Target, bacterial large ribosomal subunit protein bL17: MRHKVAGRKLGRSSGHRRALFRNLITELFRHRRITTTEAKAKAVRSEAEKLITVAKNSLGKESDVHERRQVLKTVTDAEVVRELFERIAPEYKDRPGGYTRIIKLGPRQGDAAPMAILELVE

Starting nanobody, numbered sequentially: QVQLQESGGGLVQAGGSLRLSCAASGNLGNNELRGWYRQAPGKEREFVAGILNGRFTIYADSVKGRFTISRDNAKNTVYLQMNSLKPEDTAVYYCAVILLSGRRPDEYTTYWGQGTQVTVSS

Structure prediction before any mutation:
Amino acid sequence: MRHKVAGRKLGRSSGHRRALFRNLITELFRHRRITTTEAKAKAVRSEAEKLITVAKNSLGKESDVHERRQVLKTVTDAEVVRELFERIAPEYKDRPGGYTRIIKLGPRQGDAAPMAILELVE
Amino acid sequence: QVQLQESGGGLVQAGGSLRLSCAASGNLGNNELRGWYRQAPGKEREFVAGILNGRFTIYADSVKGRFTISRDNAKNTVYLQMNSLKPEDTAVYYCAVILLSGRRPDEYTTYWGQGTQVTVSS
């Protein structure tokens, strides 16, 4: 039942969950795709699309320092932040949204958790 | 319309190997997930392995290191090499093709083969 309650778990889980969440977002931008549970894929998608929008808003500006600092709060690898601003965001400059796709893979063996691929659309 | 035909199933002793083939008819394009699912009696169909966009291989944790997915573009065929087979691998194996739409990220169509039985005896 623990994963059914958003924000549950409270002291122990908040720091660990935040670190896992940031790592998944970073890996999505690094590899353009991740395989994870469907629930995690949906959470990562929401934040990843917000970060892409932040990076897009900096396109054409004289300075993107503010936007890069905002993204660094979540994406901890500076090379991945550079990839987001210099390659990923420009690829989406003319797309109003929908930068990601979830492909449902169905349950995994063991706990039957629903698995998915989350990827950046090309 | 895509038609899929599996072959290569059979009976094998634990520790043995089998190679499954999935031939496709029709043009799949370049934006697809091709792969294998399996379903044991009384269990839900689960993802086994796939090739995303002809490049990125994905494996369920339960088969990593034992199974290898590959493709032959000239024959429009995907192969699953299954080594070190265990009784737990006993299932009907289904070839699948998921055609990924470029218009809506989460809108896709799945085609299934008829299935081929794999039985691993102890």

All structures and binding effects here came from computation, not measurement.

The first mutant, p.Phe56Glu, used the starting nanobody as its template and replaced a CDR2 ring that rested against target Arg33. Predicted binding was severely impaired. The mutant could not be placed reliably, but a negative charge seemed a poor substitute for the ring, even beside an arginine.

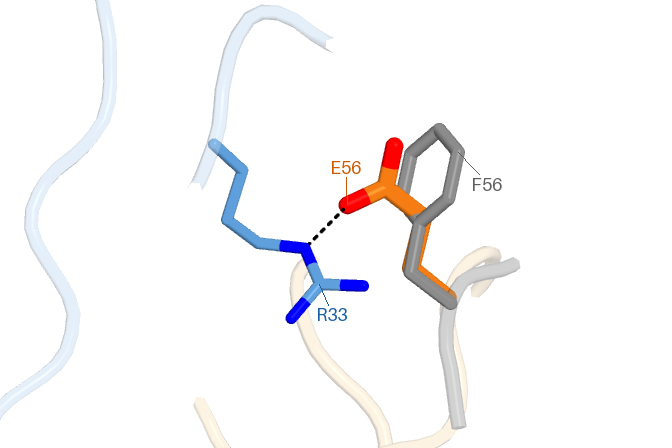
The p.Phe56Glu change, with the old side chain in gray, the new one in orange and target Arg33 in blue. These views use one predicted model apiece and draw its polar contacts as dashes; the discussion ignores those that don't recur across predictions.

The p.Phe56Gln change exchanged the same ring on target Arg33 for a neutral amide. The binder was now expected to bind less readily. Its position was again uncertain; since glutamine has no charge, lost ring packing was the likelier common cause.

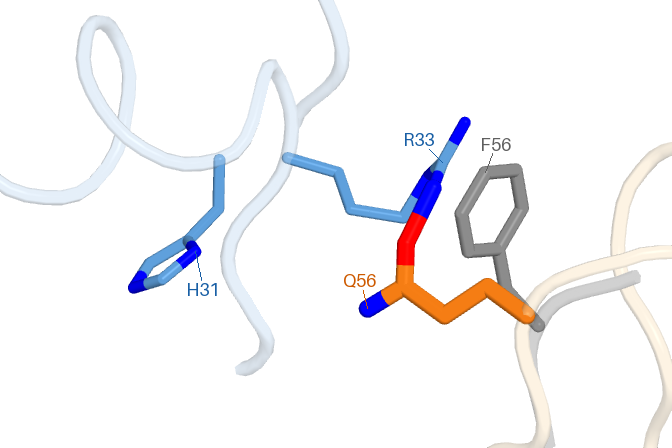
The p.Phe56Gln change beside target His31 and Arg33.

In CDR3, p.Leu100Phe enlarged a side chain that lay against target Arg101 and Ile103. Computed binding went down sharply. No dependable arrangement emerged, and the rigid ring may have been too bulky for the space along this target strand.

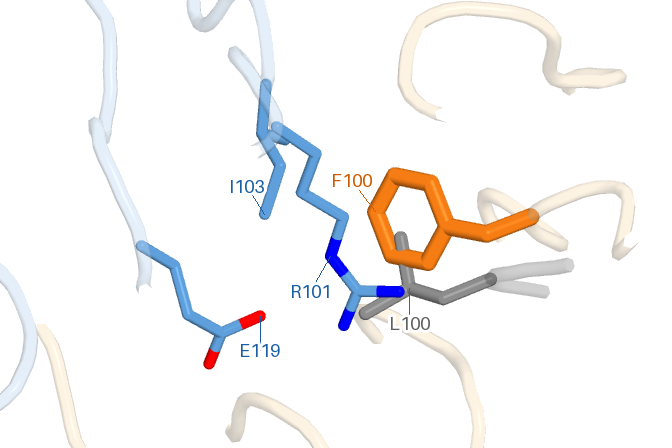
The p.Leu100Phe change with target Arg101, Ile103 and Glu119.

With p.Leu100Tyr, the leucine on target Arg101 and Ile103 became a ring bearing a hydroxyl. The prediction left the binder holding far less tightly. Its contacts were unresolved, but a polar tip apparently did nothing to offset the aromatic bulk.

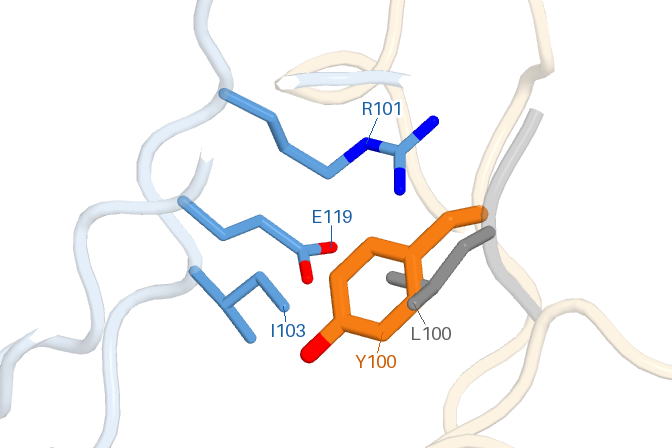
The p.Leu100Tyr mutant overlaid on the template's pose, with target Arg101, Ile103 and Glu119.

Mutant p.Tyr108Arg altered a CDR3 residue that leaned on target Ile103 and hydrogen-bonded to the backbone of target Lys104. The modelled outcome was a large loss of binding. No trustworthy complex resulted; a flexible cation probably suited the nonpolar isoleucine poorly.

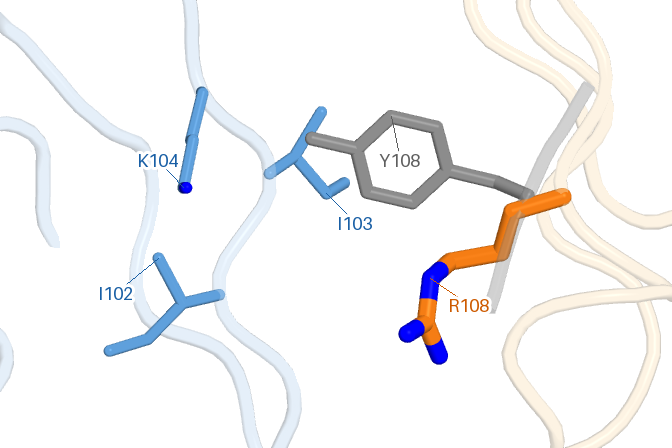
The p.Tyr108Arg mutant overlaid on the template's pose, with target Ile102, Ile103 and Lys104.

Also in CDR3, p.Asp106Phe replaced an aspartate that formed a salt bridge with target Arg45 and a hydrogen bond to the backbone of target Ile102. Predicted binding was impaired. The new geometry was uncertain, though a large nonpolar ring could have crowded this polar spot.

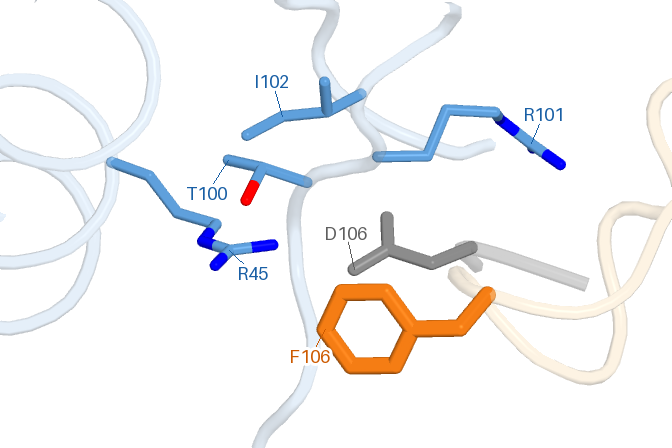
The p.Asp106Phe change with target Arg45, Thr100, Arg101 and Ile102.

The p.Asp106Gly change removed the side chain from that same link to target Arg45 and Ile102. The binder was expected to bind about as before, and the template was kept. Gly106 made no lasting contact, binder Pro105 came off target Arg101, and binder Tyr108 lost its hydrogen bond to target Lys104. The salt bridge thus looked dispensable, which pointed to bulk as phenylalanine's problem.

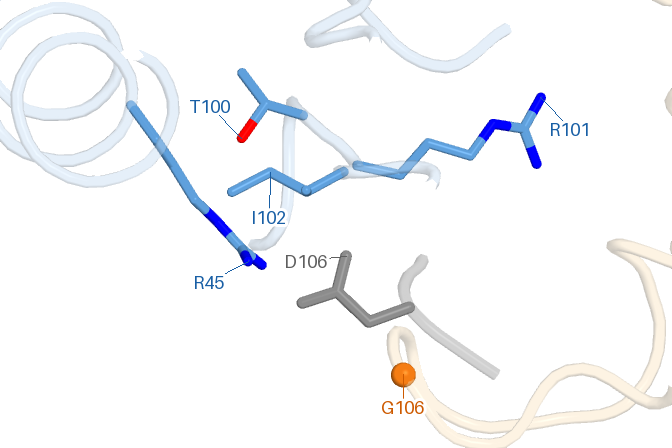
The p.Asp106Gly change with target Arg45, Thr100, Arg101 and Ile102.

In CDR1, p.Leu33Ser shortened a residue that only grazed target Ile103, Leu105 and Ile117. Computed binding fell steeply. The mutant had no reliable placement. Despite its light contact, leucine may have sheltered this hydrophobic patch or supported the binder's own loops.

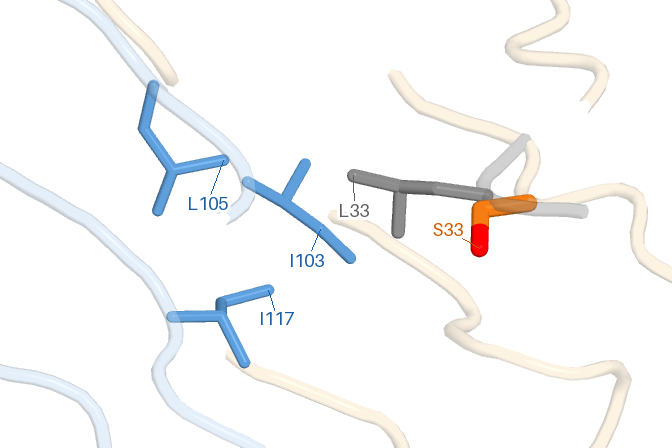
The p.Leu33Ser mutant overlaid on the template's pose, with target Ile103, Leu105 and Ile117.

Mutant p.Tyr108Glu put an acid in place of the tyrosine that met target Ile103 and the Lys104 backbone. This left the binder with a far weaker predicted hold. No contacts could be assigned with confidence. With both charges faring badly here, the uncharged ring was probably what mattered.

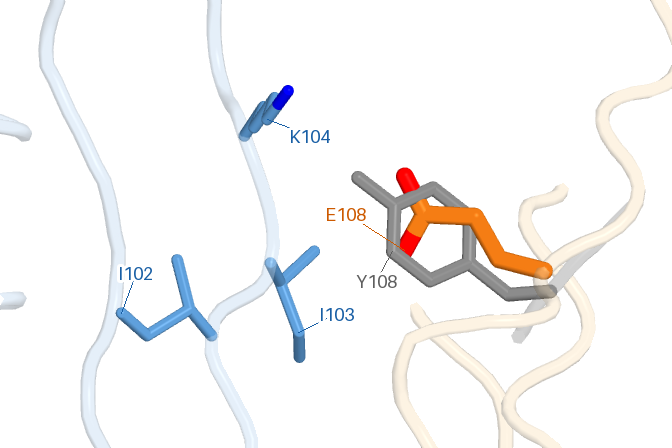
The p.Tyr108Glu mutant overlaid on the template's pose, with target Ile102, Ile103 and Lys104.

The p.Leu100Ile change moved the branch point of the side chain lying on target Arg101 and Ile103. The outcome was no real difference in modelled binding, and the template retained leucine. Ile100 kept both contacts, suggesting that the site accepted aliphatic groups of this size more easily than rings.

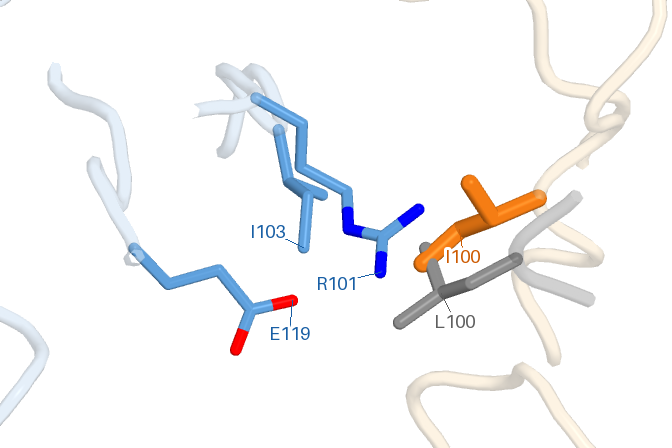
The p.Leu100Ile change with target Arg101, Ile103 and Glu119.

Next door in CDR3, p.Ser101Gln lengthened a residue that brushed target Arg101. Predicted binding was preserved, and the change was not carried forward. Glutamine touched the arginine just as lightly. Binder Leu52 settled against target Ile117, and binder Ser62 took over from Glu46 in packing against target Gln109, apparently to little net effect.

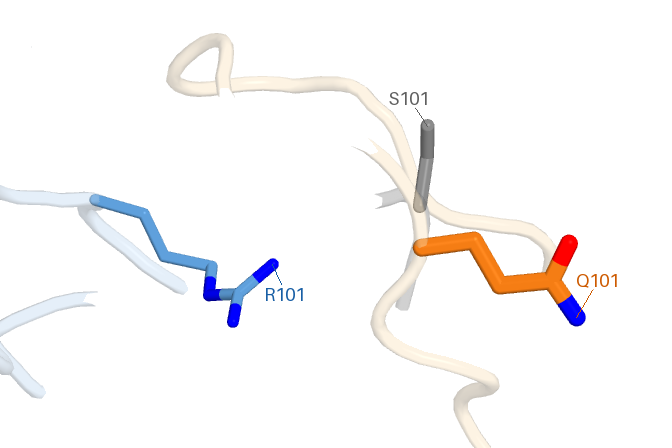
The p.Ser101Gln change beside target Arg101.

Mutant p.Gly102Asp added an acid at a CDR3 position with no persistent target contact. The binder was now expected to bind more readily, and this mutant became the template. Asp102 only skimmed target Arg95 and Arg101, so general attraction to their positive charges, or a less flexible loop, was a likelier reason than close packing.

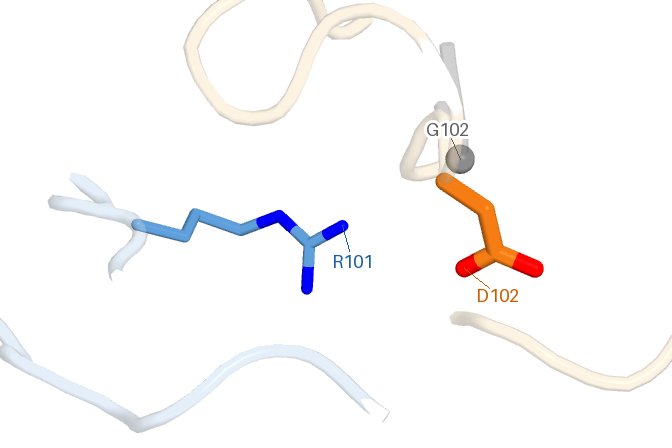
The p.Gly102Asp change beside target Arg101.

On the Asp102 template, p.Leu33Gln replaced the leucine at the edge of target Ile103, Leu105 and Ile117. Computed binding dropped heavily. As with serine, no credible complex emerged. A longer polar side chain was no remedy, so the position probably needed hydrophobic character.

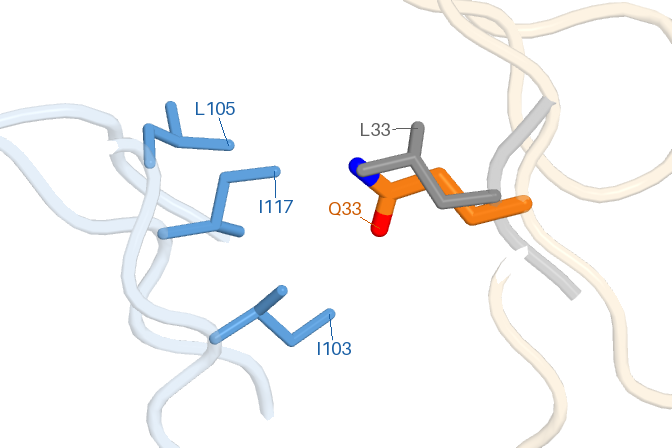
The p.Leu33Gln mutant overlaid on the template's pose, with target Ile103, Leu105 and Ile117.

In CDR2, p.Arg55Tyr replaced an arginine that had no regular partner on the target. The prediction had the binder holding less tightly. Yet Tyr55 hydrogen-bonded to target Arg33, and binder Leu52 gained packing against that same residue. These added contacts did not explain the loss.

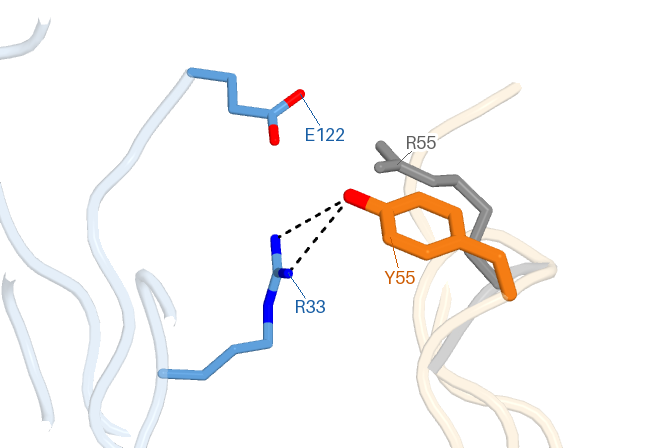
The p.Arg55Tyr change with target Arg33 and Glu122.

The p.Phe56Val change swapped the ring on target Arg33 for a small, branched hydrophobic group. The modelled outcome was a loss of binding. Val56 still rested on the arginine, but presumably covered it less well than a broad, flat ring.

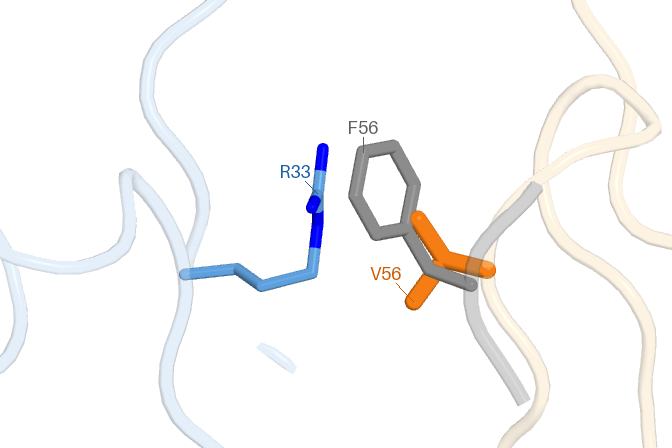
The p.Phe56Val change beside target Arg33.

In CDR1, p.Asn31Thr exchanged one small polar residue for another in glancing contact with target Arg101. Predicted binding was essentially preserved, and the template stayed as it was. Thr31 made the same faint contact, consistent with a peripheral position.

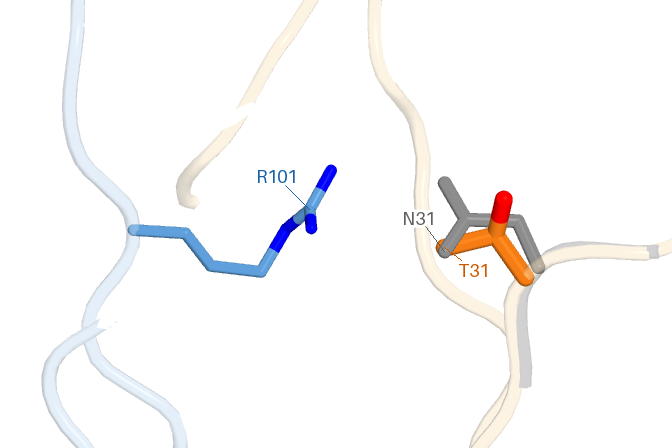
The p.Asn31Thr change beside target Arg101.

Mutant p.Asn53Arg placed a long cation at a CDR2 position that had no stable contact with the target. The binder was expected to bind more readily, and Arg53 joined Asp102 in the template. The arginine formed a salt bridge with target Glu119, which seemingly outweighed repulsion from the nearby target Arg33 and Arg101.

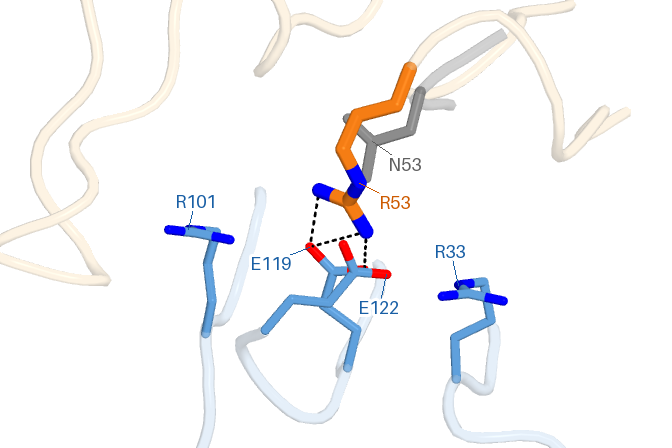
The p.Asn53Arg change with target Arg33, Arg101, Glu119 and Glu122.

With p.Phe56His, the ring against target Arg33 became smaller and more polar. Computed binding went down sharply. His56 still lay on Arg33 and added a hydrogen bond to it, but contacts shifted elsewhere. Binder Leu52 met target Ile117, while binder Glu32 met target Ile103 and approached the like-charged Glu119. Binder Tyr37 and Ser101 lost their hydrogen bonds to target Leu105 and Arg101, respectively, and binder Leu100 came off target Ile103. Phenylalanine's nonpolar face may have helped keep the wider interface aligned.

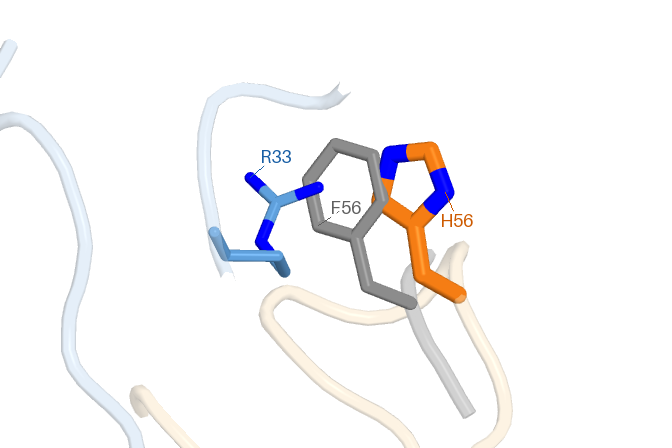
The p.Phe56His change beside target Arg33.

The best design overall was p.Gly102Asp + p.Asn53Arg: QVQLQESGGGLVQAGGSLRLSCAASGNLGNNELRGWYRQAPGKEREFVAGILRGRFTIYADSVKGRFTISRDNAKNTVYLQMNSLKPEDTAVYYCAVILLSDRRPDEYTTYWGQGTQVTVSS

It was predicted to bind far better than the starting nanobody, with moderate confidence in the modelled interface.

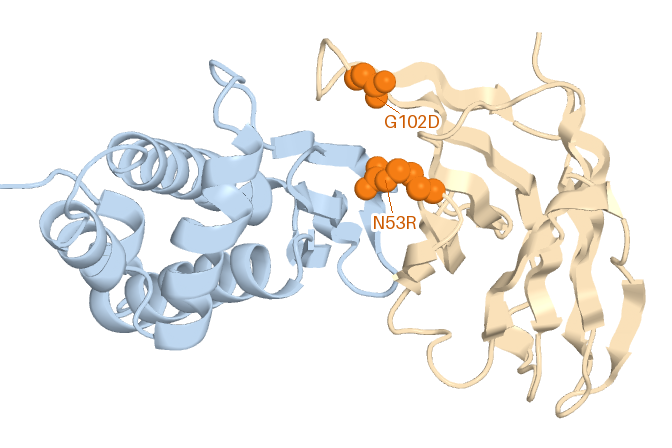
The final complex, with the target in pale blue, the binder in pale orange and binder Arg53 and Asp102 as orange spheres.

Taken together, the predictions favored a binder that covered the target's exposed strands with closely fitting nonpolar side chains. That meant phenylalanine at binder position 56 against target Arg33, leucine or isoleucine at 100 against target Arg101 and Ile103, and retention of binder Leu33 and Tyr108. Binder Tyr37 and Phe47 on target Leu105, and binder Ile58 on target Ile117, extended this surface but were never varied.

Around that core, the predictions favored locally matched charges: arginine at binder position 53 for target Glu119, and aspartate at 102 near target Arg95 and Arg101. Binder positions 31 and 101 tolerated the polar swaps tried, and 106 accepted glycine. They disfavored polar residues at 33, smaller or more polar ones at 56, aromatic rings at 100 or 106, either charge at 108, and tyrosine in place of Arg55. An added hydrogen bond alone was no assurance of better predicted binding.